Engineer: An arginine in a loop, facing the antibody alongside a helix-borne lysine, marks this site on an RNA-binding S4 domain-containing protein from the Terrabacteria group.

The target is: METKPYITLQQALKKYNLVSTGGEAKFVIQNGEVKVDGILETRRGRKLYGGETITYAAQKVVVKDVD

The starting antibody Fv is: VH: QITLKESGPTLVKPTQTLTLTCTFSGFSLSEELIDASWIRQPPGKALEWLASIVEDDYKFNNPSLKSRLTVTKDTSKNQVVLTMTNMDPVDTATYYCAREYNTEDYGSAIDIWGQGTLVTVSS VL: DIQMTQSPSSLSTSVGDRVTITCRASQDSGNPVAWYQQKPGKAPKLLIYATSSLQSGVASRFSGSGSGTDFTFTISSLQPEDVATYFCQQTSANIVTFGQGTKLEIK

Modelled complex:
């Protein structure tokens, strides 16, 4: 099955050094501390395709290079 | 085919420590977005979540039982181990290991359960 | 700390009847609900995930709906093999919470 390349929200938090581990990502995402494009996201498996803005801990990061 | 199998003692005396092992087959405990969970059910009663462990050994515990619970995993054996201290007759229950699946579509749901093991706490 | 209150606690009805079970969260967490079937002596089995999505291999007579604090599980036409206890579940703030269960029997 062909799909567009993506990374998960958990992977993005690790990639951009916003968290150190998947467990830390689960903790902050499921506690409601993370927004994607300004909207609260509690699913750590949320797919990101590039161009989304992640907000966490007063930082904003734009997702890129997902392929 | 994915299977989960609990093993350990079926009879424990009050004050003893319970150790249960869950062996996973058909997938790796190192996969992202999959948590291993322990859940118990006293006879005829509701399910109670005990603890979960993620691929990097980060743990989440039921706050009411936090001081009694330890969860570890051995990825080389594809096993997760629950340790519960100071067992009491009220802890008599069927103990299940389970897989929590956390994709975008699932959100967070327990898609695979072990068959469970009844642990009786009695003198 | 969300509590899930499930009703009714037990239900006895006839083959072919429509069955409705509700689950109420003590507060709106924005999180979805899953529904499980547990037959006597067996482990629970996932039927519905993400509030309304049918798990693979599960009969289409099962469905789920709801949002906010109020969630509903439905069996459109009860079959003999549906005798079981049904549980709702939600995960919020890293806590997994189950409803108390609904025992379903056939008259």
């Amino acid at each position: 099955m062909e799909t567009k390349p993506y990374i998960t929200l958990q992977q993005a938090l690790k990639k951009y050094n916003l968290v150190s581990t998947g467990g830390e990502a689960k903790f902050v995402i499921q506690n409601g501390e993370v927004k994607v494009d300004g909207i609260l996201e509690t699913r750590r498996g949320r797919k990101l395709y590039g161009g989304e803005t992640i907000t966490y801990a007063a930082q904003k990061v734009v997702v890129k290079d997902v392929d | 085919q994915i299977t989960l199998k609990e093993s350990g003692p079926t009879l424990v005396k009050p004050t003893q420590t319970l150790t249960l092992t869950c062996t996973f087959s058909g997938f790796s405990l190192s996969e992202e977005l999959i948590d291993a969970s322990w859940i118990r059910q006293p006879p005829g009663k509701a399910l109670e979540w005990l603890a979960s462990i993620v691929e990097d050994d980060y743990k989440f515990n039921n706050p009411s039982l936090k001081s009694r619970l330890t969860v570890t995993k051995d990825t080389s054996k594809n096993q997760v181990v629950l340790t519960m201290t100071n067992m009491d007759p009220v802890d008599t229950a069927t103990y299940y290991c389970a897989r929590e699946y956390n994709t975008e579509d699932y959100g967070s749901a327990i898609d695979i359960w072990g068959q469970g093991t009844l642990v009786t706490v009695s003198s | 700390d969300i509590q899930m209150t499930q009703s009714p606690s037990s239900l006895s009805t006839s083959v072919g009847d429509r069955v409705t079970i509700t689950c109420r969260a003590s507060q709106d967490s924005g999180n979805p609900v899953a529904w499980y079937q547990q037959k006597p002596g067996k482990a629970p089995k996932l039927l519905i995930y993400a509030t309304s999505s049918l798990q693979s291999g599960v009969a289409s007579r099962f469905s789920g709906s709801g949002s906010g604090t109020d969630f509903t599980f439905t069996i459109s036409s009860l079959q003999p093999e549906d005798v079981a206890t049904y549980f709702c579940q939600q995960t919020s703030a890293n806590i997994v919470t189950f409803g108390q269960g609904t025992k379903l029997e056939i008259k």

Analyst: Every structure and outcome here is computed, not measured. H: and L: mark the antibody's heavy and light chains, and unprefixed residues, like that arginine, R44, are the target's. Numbering is sequential along each chain. Each variant is made from, and compared with, the best design so far, called the template.

Engineer: What does H:F60S+L:N94R do?

Analyst: Computed binding goes down sharply. In the template, H:F60 rests against K26 and F27, while L:N94 touches F27 and hydrogen-bonds to its backbone and to N31. The variant has no reliable pose, so I can only infer that disturbing both neighbours of F27 is costly.

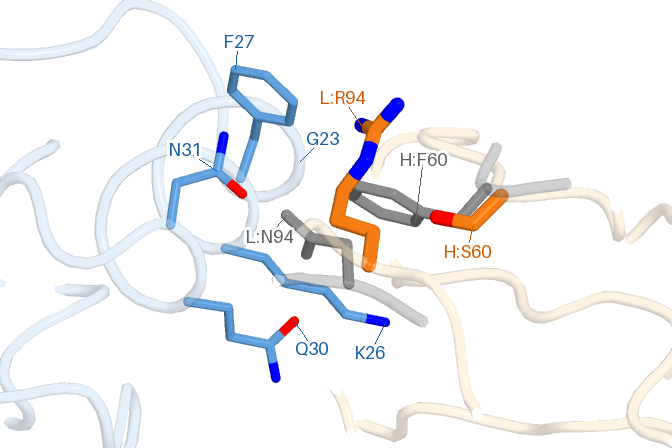
H:F60S+L:N94R near K26, F27 and N31, with old side chains gray, new ones orange and target residues blue. Each close-up shows one of several predicted models, with close polar atoms joined by dashes; only those that persist from model to model count as bonds in the text.

Engineer: And H:D56T+H:F60A?

Analyst: It is a poorer predicted binder. H:D56 touches T21 and hydrogen-bonds to the backbone of G22 and G23, where a helix begins. Aspartate suits the exposed amides at such helix ends. Threonine may fit less well, and alanine removes the ring against F27, though the new contacts are uncertain.

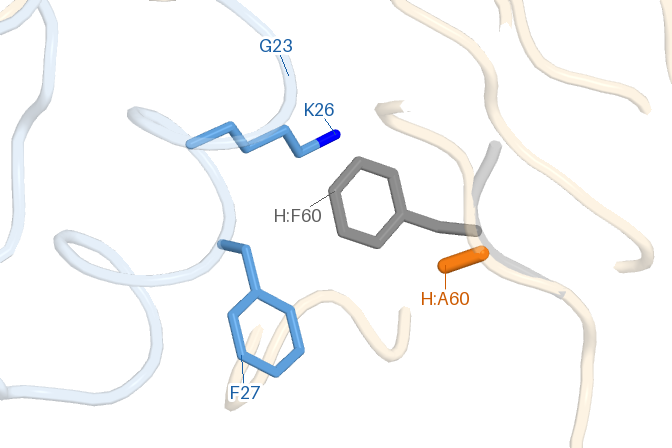
H:F60A overlaid on the template's pose, near K26 and F27.

Engineer: How about H:Y58T+H:N102R?

Analyst: By the model, it is far less likely to bind. H:Y58 lies against G23 and E24, and H:N102 hydrogen-bonds to R44. No clear pose emerges, but threonine probably covers less of the helix, and arginine would bring like charge toward R44.

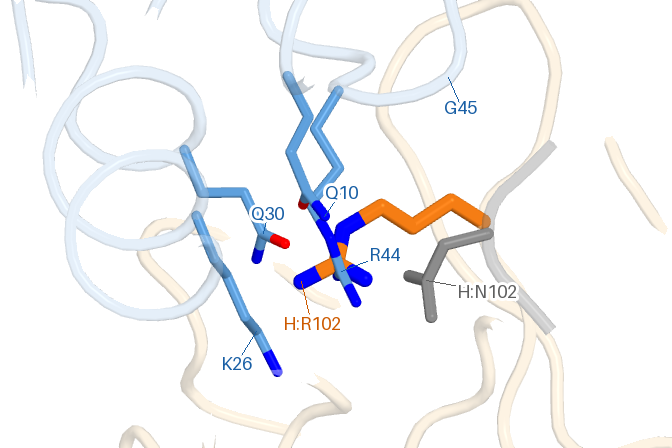
H:N102R overlaid on the template's pose, near K26 and R44.

Engineer: What happens with H:Y58R+H:E104S?

Analyst: It is far inferior by the score. H:E104 lies along R46 and K47, hydrogen-bonding to the K47 backbone and, through its own backbone, to R43. Serine may be too short for that span, and the tyrosine ring goes too. The new side chains cannot be placed reliably.

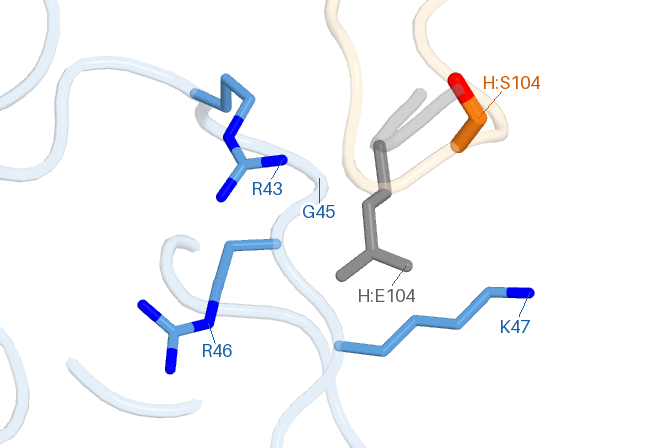
H:E104S beside R43, R46 and K47.

Engineer: And H:E100W+L:A93M?

Analyst: Computed binding goes down. H:E100 only grazes K26, and L:A93 shares a backbone-to-backbone hydrogen bond with Q30. Those contacts don't explain the loss; with the new pose unsettled, crowding is only a guess.

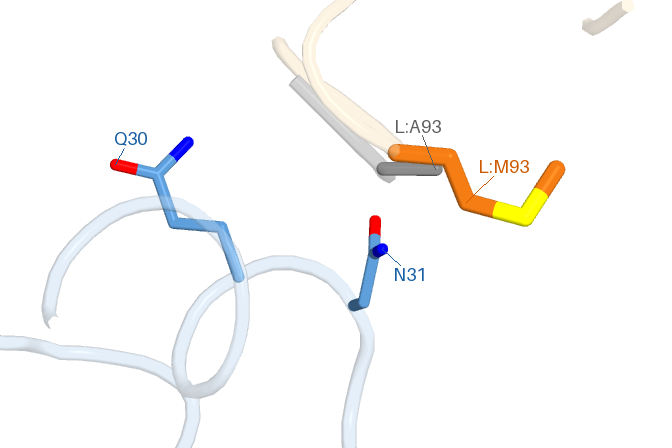
L:A93M overlaid on the template's pose, near Q30 and N31.

Engineer: How does H:Y58N+H:N102W fare?

Analyst: It is a much poorer predicted binder. The ring against G23 and E24 disappears, and a bulky indole replaces the small amide bonded to R44. Either could explain why no convincing complex forms.

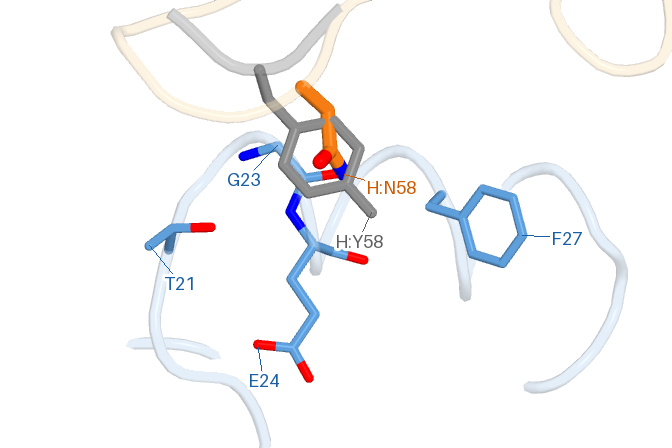
H:Y58N beside G23 and E24.

Engineer: What about H:D56S+H:Y58F?

Analyst: This variant is inferior by the score. Phenylalanine keeps the ring but drops the hydroxyl, and serine may hold the G22 and G23 backbone less well than aspartate. Its contacts are unresolved, and the two effects cannot be separated.

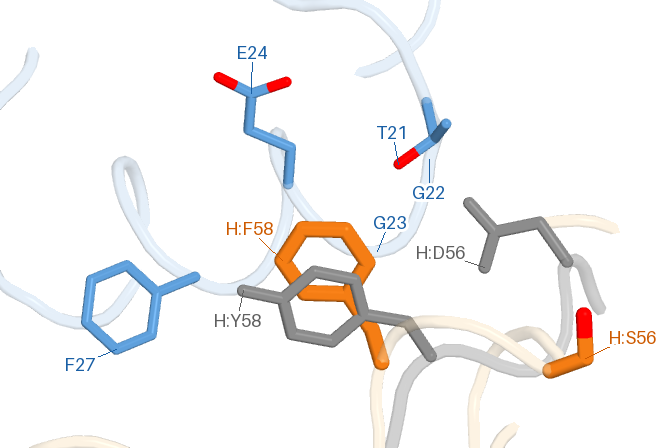
H:D56S+H:Y58F near T21, G22, G23 and E24.

Engineer: And H:E55Y+H:D56N?

Analyst: Computed binding falls steeply. H:E55 hydrogen-bonds to Q10, and H:D56 meets the start of the helix. Removing both charges may suit this basic site poorly, though there is no dependable pose to check.

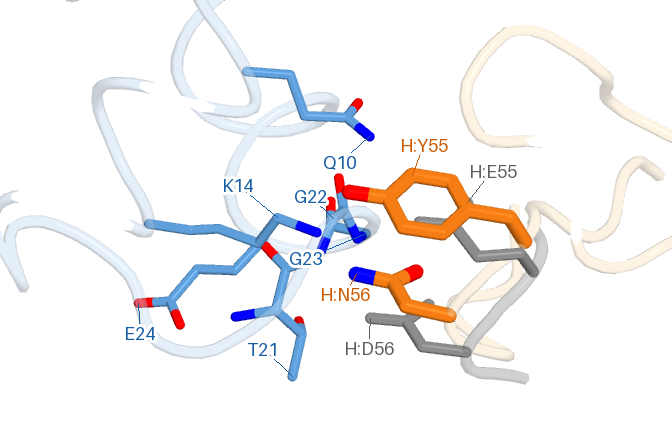
H:E55Y+H:D56N overlaid on the template's pose, near Q10, G22 and G23.

Engineer: What does H:N102D+H:D105E do?

Analyst: It is a better predicted binder and becomes the template. H:D102 stays against R44, trading the asparagine's hydrogen bond for salt bridges to K26 and R44. H:D105 has no steady contact, whereas the longer H:E105 forms a salt bridge with K47. L:A93 and L:N94 also gain contacts with Q30. Charge pairing plausibly helps, but neither substitution is isolated.

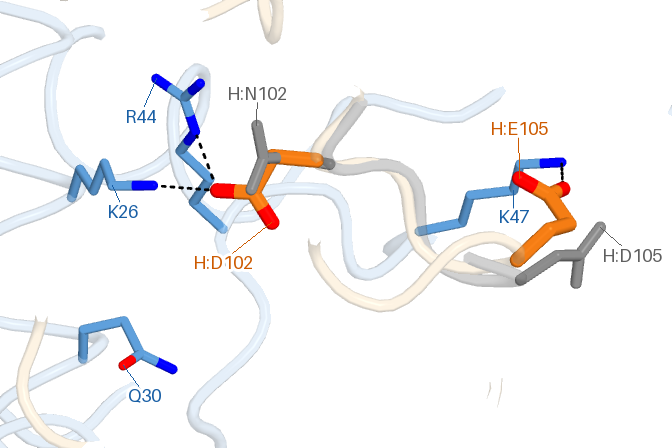
H:N102D+H:D105E with K26, R44 and K47.

Engineer: How about H:L33E+H:E55Q?

Analyst: The model makes it far less likely to bind. H:L33 sits against R44 and G45, and in this template H:E55 pairs with R44 as well as bonding to Q10. The new arrangement is unclear, but lost leucine packing and a lost salt bridge could both matter.

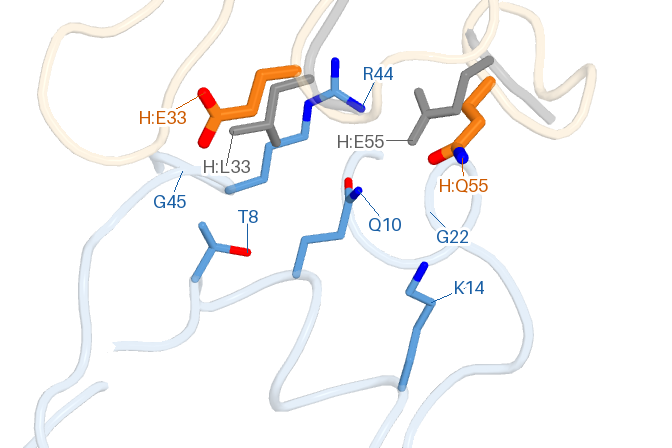
H:L33E+H:E55Q overlaid on the template's pose, near Q10, R44 and G45.

Engineer: And H:D35T+H:E100Q?

Analyst: Computed binding goes up, so both carry forward. Before the change, H:D35 forms salt bridges with K26 and R44, and H:E100 with K26. Afterward, H:T35 hydrogen-bonds to both, and H:Q100 only brushes K26. H:D102 gains packing against K26 and a backbone hydrogen bond with G45, and H:S108 bonds to Q30. Meanwhile H:F60 leaves K26, and hydrogen bonds from L:A93 to Q30 and L:N94 to F27 are lost. Perhaps, with H:D102 already pairing with K26 and R44, further acids nearby mostly repel one another.

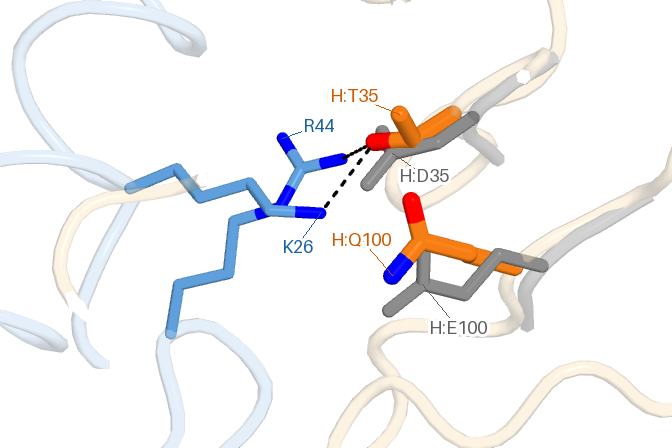
H:D35T+H:E100Q with K26 and R44.

Engineer: What happens with H:E32Y+H:D102Y?

Analyst: By the score, it is far inferior. H:E32 hydrogen-bonds to Q10 and Q11, and H:D102 bridges K26 and R44. Tyrosine cannot form salt bridges and may be too large here, though the variant has no trustworthy pose.

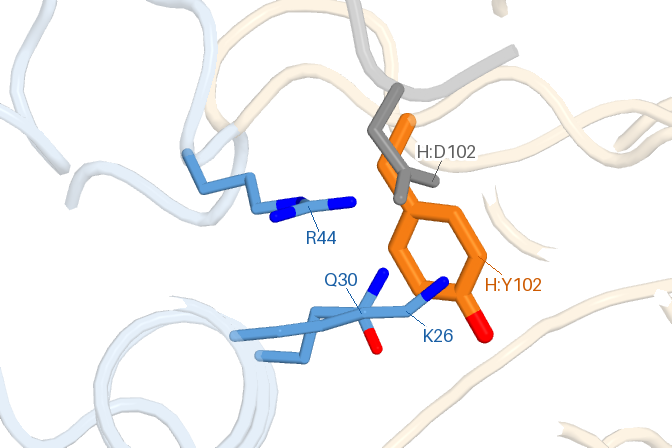
H:D102Y overlaid on the template's pose, near K26 and R44.

Engineer: And H:D102N+H:E104Q?

Analyst: That is a much poorer predicted binder. The amides keep the shapes but remove the charges facing K26, R44 and the R46–K47 stretch, and their placement is uncertain. The starting design accommodates H:N102, so either that charge matters more once H:D35 and H:E100 are gone, or H:E104Q is costly, or both.

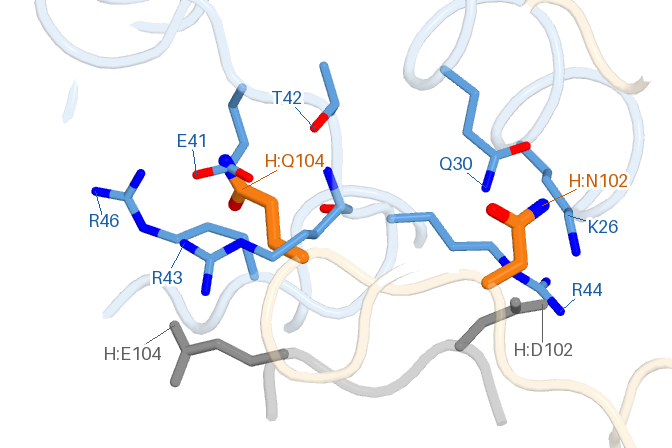
H:D102N+H:E104Q overlaid on the template's pose, near K26, R43, R44 and R46.

Engineer: How does L:S29R+L:N94G fare?

Analyst: It is superior by the score and becomes the template. L:S29 only skims Q30, L40 and T42, whereas the longer L:R29 lies against the target's N31 and hydrogen-bonds to it. L:G94 gives up the asparagine's contacts with K26 but keeps the backbone bond to Q30. H:F60 returns to K26, L:T91 meets Q30, and H:E105 loses its salt bridge. The gain may come from arginine's reach, the room glycine leaves, or both.

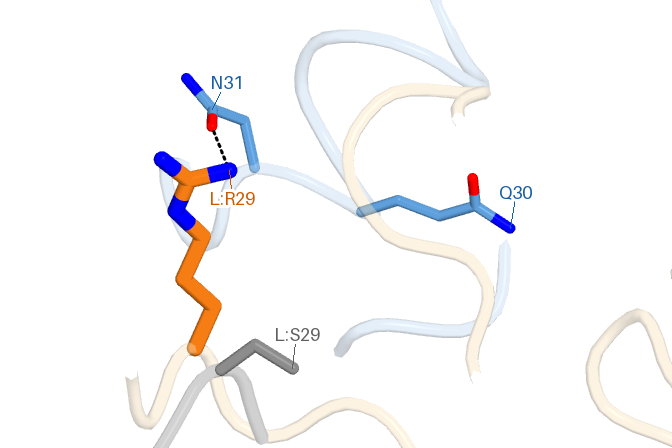
L:S29R beside the target's Q30 and N31.

Engineer: What about H:Y58L+H:E104R?

Analyst: Computed binding drops a long way. Leucine replaces the flat ring against G23 and E24, and arginine reverses the charge beside R43, R46 and K47. Repulsion is plausible, but no firm pose shows it.

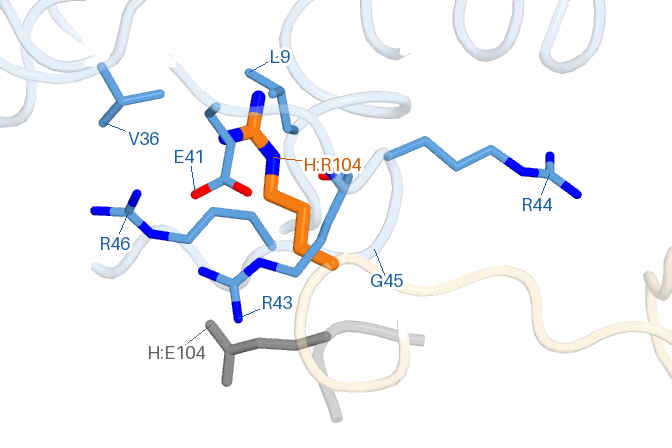
H:E104R overlaid on the template's pose, near R43, R44 and R46.

Engineer: Which design is best overall?

Analyst: The one carrying H:D35T+H:E100Q+H:N102D+H:D105E+L:S29R+L:N94G. It is a far better predicted binder than the start, with a confidently modelled interface.

Its sequence is: VH: QITLKESGPTLVKPTQTLTLTCTFSGFSLSEELITASWIRQPPGKALEWLASIVEDDYKFNNPSLKSRLTVTKDTSKNQVVLTMTNMDPVDTATYYCARQYDTEEYGSAIDIWGQGTLVTVSS VL: DIQMTQSPSSLSTSVGDRVTITCRASQDRGNPVAWYQQKPGKAPKLLIYATSSLQSGVASRFSGSGSGTDFTFTISSLQPEDVATYFCQQTSAGIVTFGQGTKLEIK

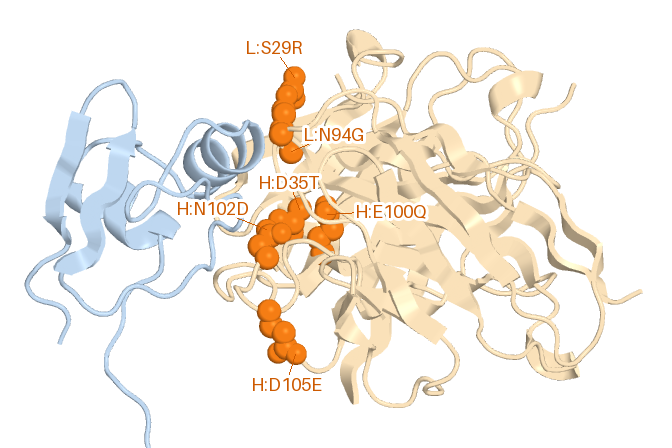
The whole final complex, target pale blue and binder pale orange, with side chains that differ from the start as orange spheres.

Engineer: What does this target want from a binder?

Analyst: Substitutions come in pairs here, so each position's role is inferred. The predictions favor acids at H:E55, H:D102 and H:E104 facing K26 and the basic loop from R43 to K47, with neutral polar H:T35 and H:Q100 nearby and H:L33 against R44. They favor H:D56 at the start of the helix, aromatic H:Y58 and H:F60 along it, and H:E32 bonding to Q10 and Q11. Around Q30 and N31, they favor a long hydrogen-bond donor at L:R29 together with the tiny L:G94. They disfavor losing those aromatic rings, putting bulk at H:102, and aiming positive charge at the basic loop.